Shaping a nanobody to a response regulator

How does a binder cover an oily patch that has acidic residues along its edge? Nonpolar side chains need close packing, while carboxylates need water or a polar partner. This site on a response regulator transcription factor from Nitriliruptor presents both, across helices and an adjoining loop.

Target sequence: MTRILIVEDDPHVAALVTGLLEFEGYEVVTAVDGLEGLFKVRNADVDAVVLDVMMPDIDGTRVLQQLLEEHDGSLPVPILVMTGSTLGARRCRELLGVRAVIDKPFDPEVLVERVREMLAAATDGPTS

Starting nanobody sequence: EVQLVESGGGLVQAGGSLRLSCVASGIIKNLDFVAWYRQPPGNERDWVATIVGDVTQYADSVKGRFTVSRDNAKNTLYLQMNSLEPEDTATYYCWDFRTRIWGQGTLVTVSS

Co-folded model of the target and the binder:
Amino acid sequence: MTRILIVEDDPHVAALVTGLLEFEGYEVVTAVDGLEGLFKVRNADVDAVVLDVMMPDIDGTRVLQQLLEEHDGSLPVPILVMTGSTLGARRCRELLGVRAVIDKPFDPEVLVERVREMLAAATDGPTS
Amino acid sequence: EVQLVESGGGLVQAGGSLRLSCVASGIIKNLDFVAWYRQPPGNERDWVATIVGDVTQYADSVKGRFTVSRDNAKNTLYLQMNSLEPEDTATYYCWDFRTRIWGQGTLVTVSS
Repeated sequence: MTRILIVEDDPHVAALVTGLLEFEGYEVVTAVDGLEGLFKVRNADVDAVVLDVMMPDIDGTRVLQQLLEEHDGSLPVPILVMTGSTLGARRCRELLGVRAVIDKPFDPEVLVERVREMLAAATDGPTS
Repeated sequence: EVQLVESGGGLVQAGGSLRLSCVASGIIKNLDFVAWYRQPPGNERDWVATIVGDVTQYADSVKGRFTVSRDNAKNTLYLQMNSLEPEDTATYYCWDFRTRIWGQGTLVTVSS
């Protein structure tokens, strides 16, 4: 079963995303901040991450940058970024591409579509 | 065996208000995983608002003007639309995520 990590400090947003993804048949694990998120990327055997970059204490873009540094410029798993910030969105689009970023508030069908896309690309993309 | 029926649309002047209803029946047992969408004439459907459990979320274009609510005893989802603008002109649909069922829609026309 595909396991998706949600990194989100707002419990209402976390509950919304969890409900959408569990309905689609994914197993969901959650983290309430970037440090817990990094720990779970490393330790909880997740297949993808949905990451809110507007968290207190640790900016979500720093989470992305740290994962890229640890993995020599690549990511260990696909990441979909949620953001309510124009500045954070621009940085994340530069790092991950435009389709890996979704604005908050979001159309729930768009969120589900983007998660499916990133998981499909992970199974097809590495093959030449 | 229609599962979702929208009503309450009509012609209204800019600045006015309307309240839409969406009555669910049949296999739709509750309204805790539902949304409102709208389709402007000649355009694609746009997301308006979502209810998932106790959580609501609104598109930026309607936030502060539109409010979703529900009455589970009547199995009815509501959309209260205030401060209507001509760009709110559309056919409004309710959507159930569980069954992937659309209603037939109710037309809202906002004249200037």

Every structure and outcome here is predicted by computer, with no binding measured. Numbering runs sequentially along each chain and follows no antibody scheme. Residues belong to the nanobody unless marked as the target's.

All three binding loops take part at the start. In CDR1, F33 lies against target G19, L20 and F23. In CDR2, T50, V52 and V55 meet target P108, L16 and H12 respectively, and Q57 hydrogen-bonds to the backbone of target F106. In CDR3, F97 rests on target P108 and E109, and R100 forms salt bridges with target E24 and E109. Framework residues Y37 and W47 cover the target's loop around D107. This design is the first running best.

Problem 1. What follows from Y to I at position 58, A to D at position 59 and R to S at position 98?

Solution. Computed binding goes down, so the starting design stays. Y58 and A59 only graze target P105, while R98 lies against target F23, which serine may be too short to reach. The variant has no reliable placement, leaving its new contacts unknown.

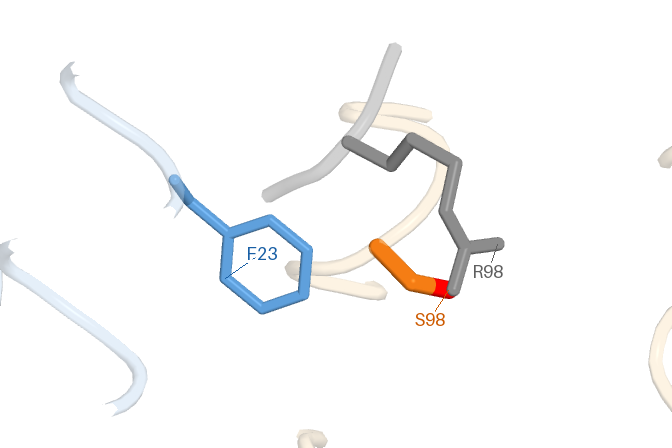
R to S at position 98 beside target F23, with the old side chain gray, the new one orange and target residues blue. Only one of the repeated predictions is pictured each time, with dashes for its possible hydrogen bonds; some don't hold up in repeat predictions, and the text doesn't count them.

Problem 2. How does the nanobody fare with V to A at position 52, V to M at position 55 and R to K at position 100?

Solution. It is a far better predicted binder and becomes the running best. The longer M55 reaches target V13 and L16 as well as H12, while A52 retreats to a light touch on target L16. K100 trades arginine's salt bridges for a hydrogen bond to the backbone of target F23, and a close approach to the like-charged target R116 disappears. Elsewhere, F97 gains target F23, while F33 loses target L20, D60 loses target P105 and Q57 loses its hydrogen bond. Better packing or less repulsion could explain the gain.

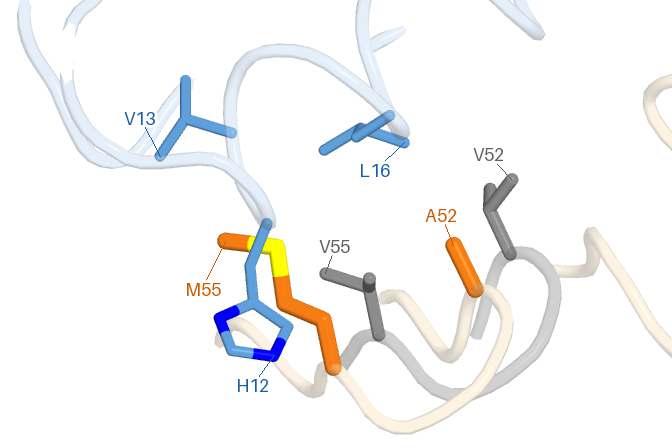
V to M at position 55 and V to A at position 52, with target H12, V13 and L16.

Problem 3. What about K to G at position 29 and R to K at position 98?

Solution. Computed binding holds about steady, and neither replacement is kept. Position 29 has no lasting target contact in either form. Lysine, long and positive like arginine, preserves the packing on target F23.

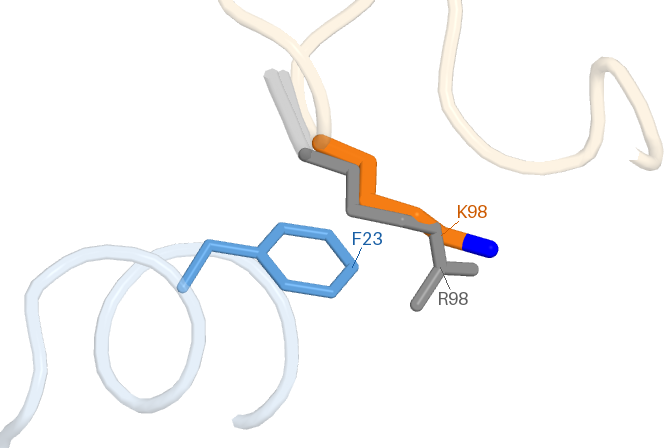
R to K at position 98 beside target F23.

Problem 4. Where does a variant rank with F to V at position 33, Y to S at position 58 and F to I at position 97?

Solution. Far lower, with no dependable pose. In the running best, F33 covers target L16, G19 and F23, and F97 covers target L20, F23 and P108. Smaller, branched side chains may leave part of that nonpolar surface unfilled.

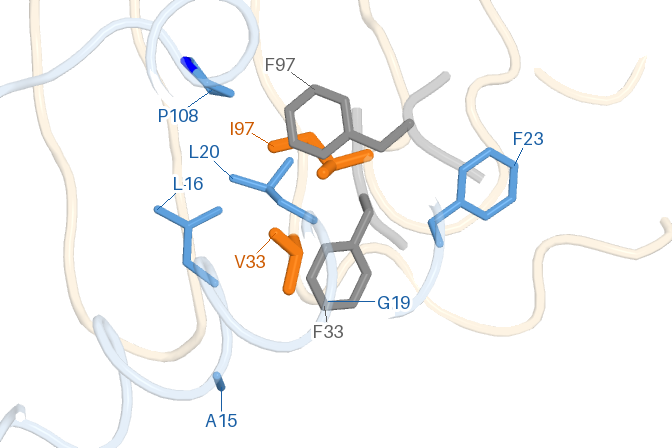
F to I at position 97 and F to V at position 33, near target L20, F23 and P108.

Problem 5. Take F to H at position 33, T to S at position 50 and A to P at position 52. What happens?

Solution. The set is expected to reduce affinity sharply, and its contacts are uncertain. T50 rests on target P108, and serine offers one methyl group fewer. Proline may also distort the CDR2 backbone near target L16.

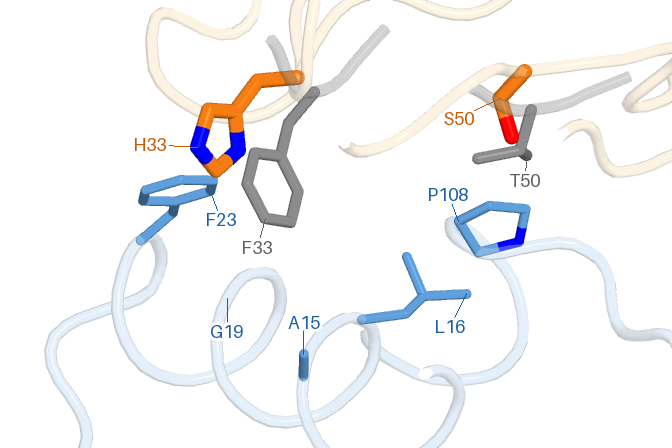
F to H at position 33 and T to S at position 50, overlaid on the earlier pose near target F23 and P108.

Problem 6. What comes of K to S at position 29, A to G at position 52, M to V at position 55 and R to K at position 98?

Solution. The variant ranks about level, so the running best stands. V55 gives up target V13 but holds target H12 and L16, and the other replaced positions behave as before. Methionine's extra reach therefore seems dispensable.

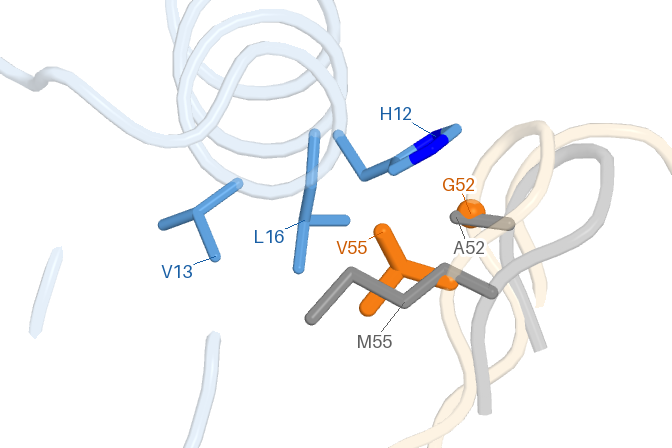
M to V at position 55 and A to G at position 52, with target H12, V13 and L16.

Problem 7. How do T to Y at position 50, A to E at position 52, F to G at position 97 and R to K at position 98 combine?

Solution. Computed binding goes down steeply, and no clear pose emerges. Glycine removes the ring that covers target L20, F23 and P108. Glutamate would put a charge beside the oily target L16, and tyrosine may crowd target P108.

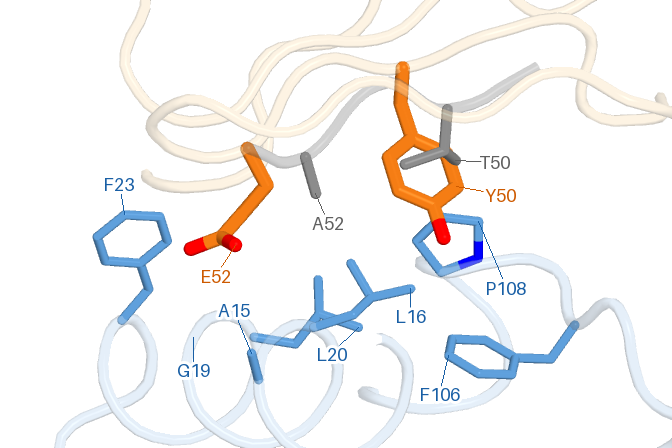
T to Y at position 50 and A to E at position 52, near target L16, F106 and P108.

Problem 8. What is the effect of F to I at position 33 with Q to L at position 57?

Solution. The pair is expected to hurt badly. Isoleucine changes the shape facing the target helix, and leucine removes a polar amide beside target P105. Either could matter, and the placement is too uncertain to tell.

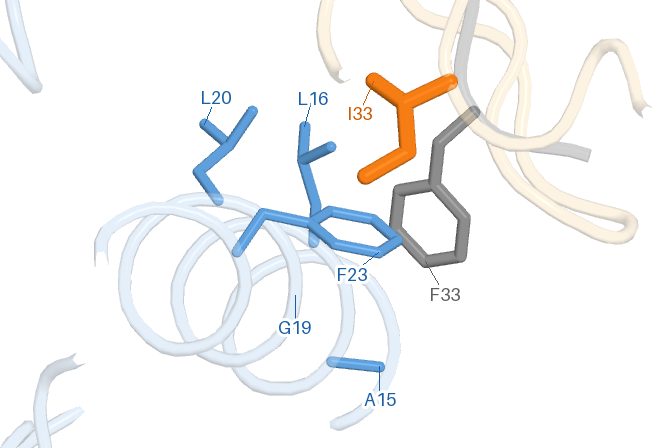
F to I at position 33, with target L16, G19 and F23.

Problem 9. Consider F to K at position 33, T to L at position 50, Y to R at position 58 and R to D at position 98. How does this compare?

Solution. It is a much poorer predicted binder, without a settled pose. F33 and R98 both lean on target F23. A new charge at 33 and a short acid at 98 plausibly suit that ring poorly.

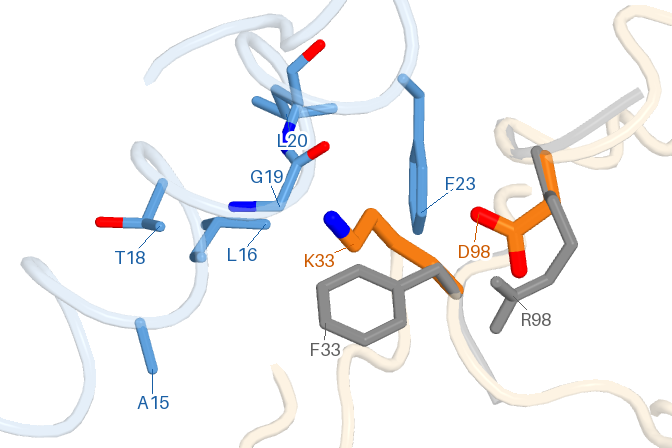
F to K at position 33 and R to D at position 98, overlaid on the earlier pose near target L16 and F23.

Problem 10. And Q to G at position 57, Y to F at position 58 and F to L at position 97?

Solution. This variant ranks far lower and cannot be placed reliably. Glycine deletes the side chain that meets target P105. Leucine stays nonpolar but may not match a flat ring's fit against target L20, F23 and P108.

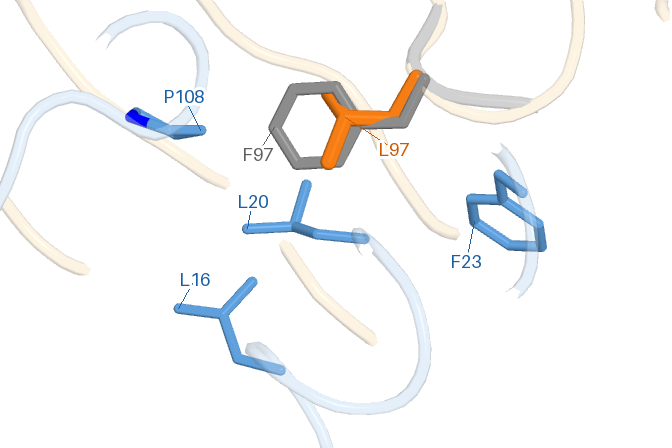
F to L at position 97, overlaid on the earlier pose near target L20, F23 and P108.

Problem 11. What results from F to L at position 33, F to M at position 97, R to I at position 98 and K to M at position 100?

Solution. Computed binding goes far down, and the new contacts are unresolved. All four original residues touch target F23. Every replacement is nonpolar, which suggests that oiliness alone does not satisfy this patch.

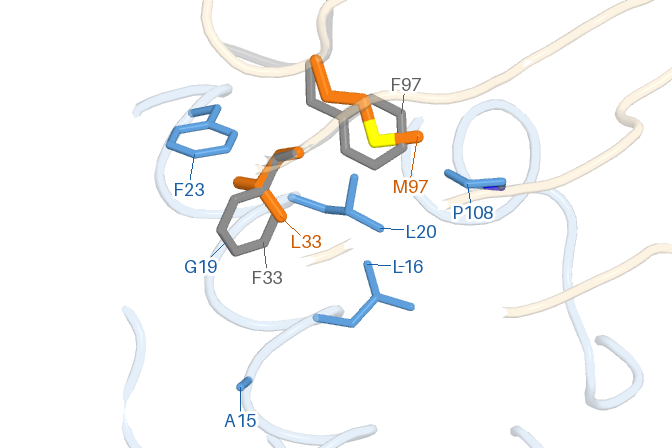
F to M at position 97 and F to L at position 33, overlaid on the earlier pose near target L20 and F23.

Problem 12. How does a variant do with K to G at position 29, M to V at position 55, R to K at position 98 and T to R at position 99?

Solution. It ranks higher, and all four replacements enter the running best. V55 keeps only target H12, K98 stays on target F23, and positions 29 and 99 have no persistent target contact before or after. These contacts do not explain the gain.

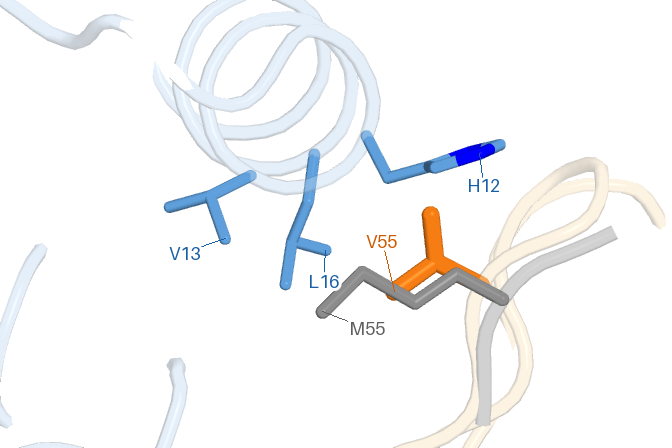
M to V at position 55, with target H12, V13 and L16.

Problem 13. What do F to T at position 33, A to F at position 52 and Q to L at position 57 do together?

Solution. They are expected to reduce affinity greatly, and leave the pose in doubt. A52 just brushes target L16, where a large ring may not fit. Q57 lies against target L16 and P105, and leucine cannot reproduce its polar tip.

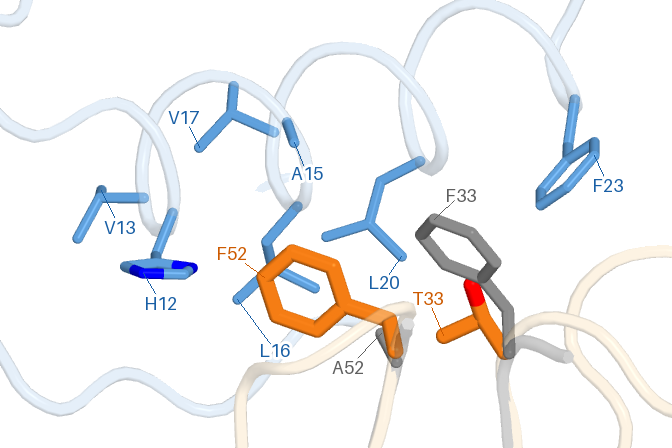
F to T at position 33 and A to F at position 52, overlaid on the earlier pose near target L16 and F23.

Problem 14. What about F to S at position 33, F to Y at position 97 and K to S at position 100?

Solution. The result is a far poorer predicted binder with no trustworthy placement. In the running best, K100 forms a salt bridge with target E24, which serine cannot make. Tyrosine may also push a hydroxyl into the nonpolar contact with target L20 and P108.

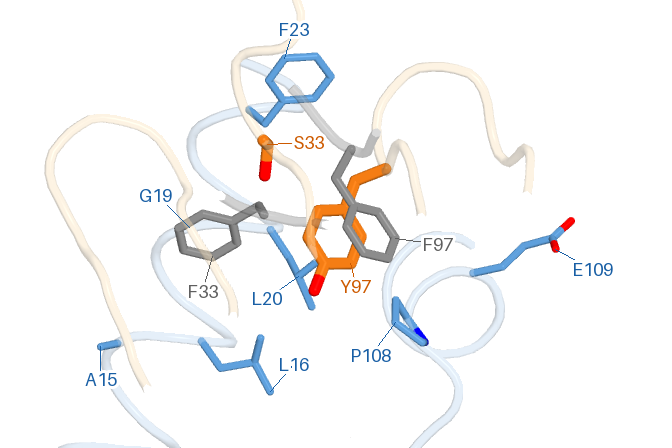
F to Y at position 97 and F to S at position 33, near target L20, F23 and P108.

Problem 15. Combine F to W at position 33, T to Y at position 50, D to Q at position 54 and K to Y at position 100. Where does this rank?

Solution. Much lower, with uncertain contacts. Bigger rings may crowd the target helix and target P108, and the charge that pairs with target E24 is gone. D54 has only a glancing contact with target H12 to lose.

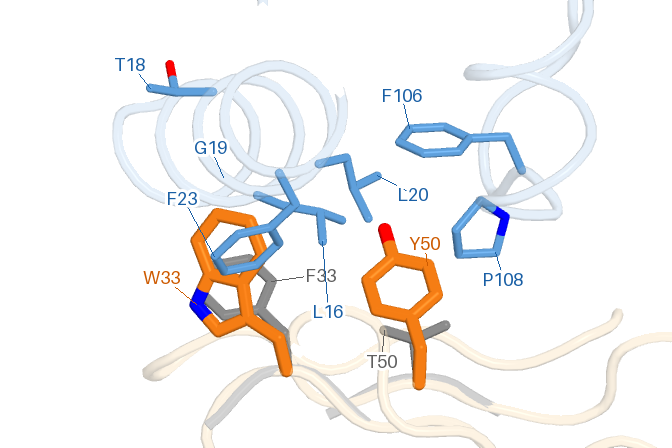
F to W at position 33 and T to Y at position 50, overlaid on the earlier pose near target F23 and P108.

Problem 16. What follows from F to V at position 33, Q to Y at position 57, Y to W at position 58 and F to L at position 97?

Solution. These are expected to hurt severely, and no firm pose results. They add bulk near target P105 while removing rings from target L20 and F23, which may spoil the match of shapes.

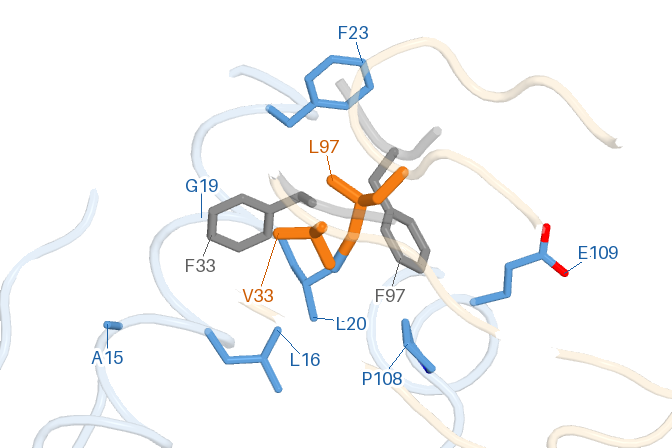
F to L at position 97 and F to V at position 33, near target L20, F23 and P108.

Problem 17. What is the effect of F to T at position 33 with W to K at position 95?

Solution. The pair is expected to enhance affinity and joins the running best. In CDR3, W95's hydrogen bond to target E109 gives way to a salt bridge and packing from K95. T33 only skims target L16, L20 and F23, so a ring there is not essential in this setting. Q57 regains its hydrogen bond to the backbone of target F106, while T50 loses its packing on target P108. The new charge pair is a plausible cause, though neither replacement is tested alone.

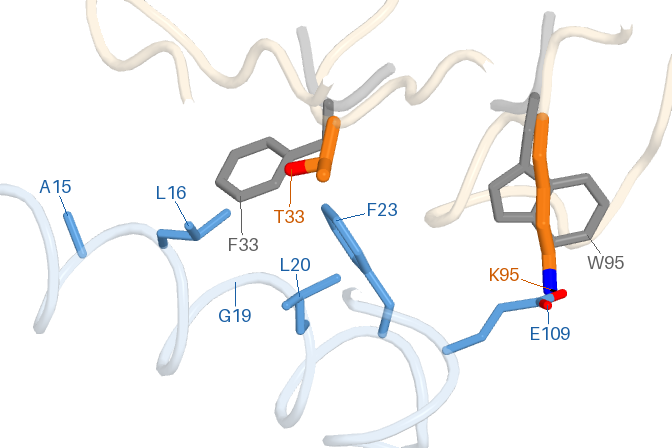
F to T at position 33 and W to K at position 95, with target L16, F23 and E109.

Problem 18. How do D to W at position 32 and K to E at position 95 fare?

Solution. Computed binding goes down sharply, leaving no reliable pose. Glutamate would turn the salt bridge with target E109 into a meeting of like charges. Tryptophan may also be too large where D32 touches target F23.

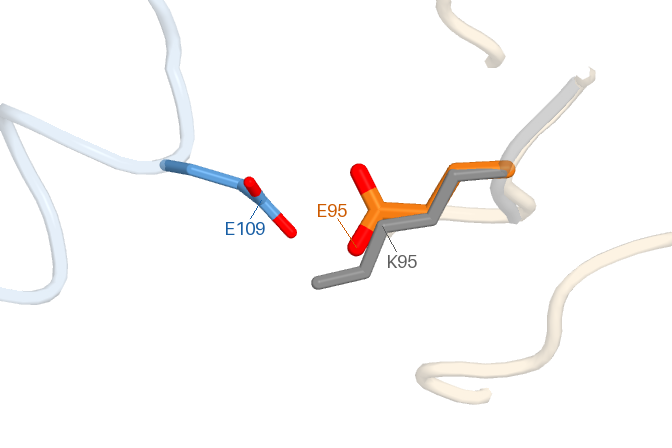
K to E at position 95, overlaid on the earlier pose beside target E109.

Problem 19. What comes of V to L at position 55, F to Y at position 97, K to V at position 98 and K to I at position 100?

Solution. The variant ranks far lower, and its contacts cannot be assigned. Isoleucine cannot supply the side-chain hydrogen bond that K100 now makes to the backbone of target F23. Losing positive charge near an acidic edge, or adding a hydroxyl near target L20 and P108, may also contribute.

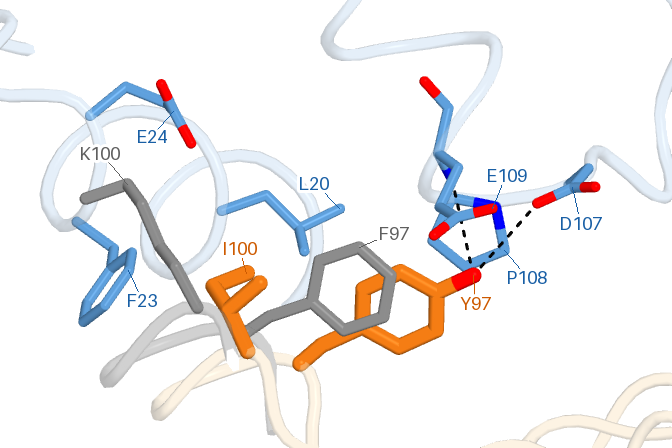
F to Y at position 97 and K to I at position 100, near target L20, F23, E24 and P108.

The best design overall is variant 17, a far better predicted binder than the start. It carries G29, T33, A52, K95, K98, R99 and K100, with position 55 back at valine.

Final sequence: EVQLVESGGGLVQAGGSLRLSCVASGIIGNLDTVAWYRQPPGNERDWVATIAGDVTQYADSVKGRFTVSRDNAKNTLYLQMNSLEPEDTATYYCKDFKRKIWGQGTLVTVSS

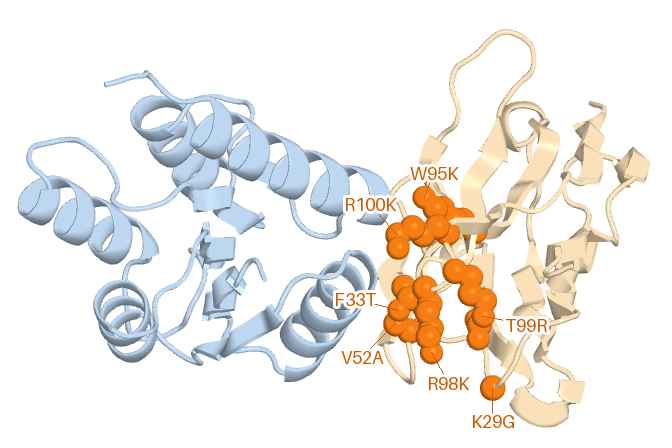
The final complex, with the target pale blue, the nanobody pale orange and side chains that differ from the start as orange spheres.

The predictions favor a closely fitted nonpolar center with positive partners at its edge. F97 covers target L20 and P108, and every variant that replaces it ranks far lower, although always alongside other replacements. Lysine suits position 95 opposite target E109 and position 100 near target F23 and E24, while lysine or arginine at 98 lies against target F23, as does D32. Along the target loop, the favored designs keep Q57, whose amide can bond to the backbone of target F106, together with Y37 and W47, which are never varied.

The predictions also favor a small residue at 52 and valine or methionine at 55, facing target L16 and H12. Position 33 accepts threonine, at least alongside K95. With the caution that every replacement comes in company, they argue against acids at 52, 95 or 98, large rings at 50 or 52, and exchanging the positive side chains of CDR3 for purely oily ones.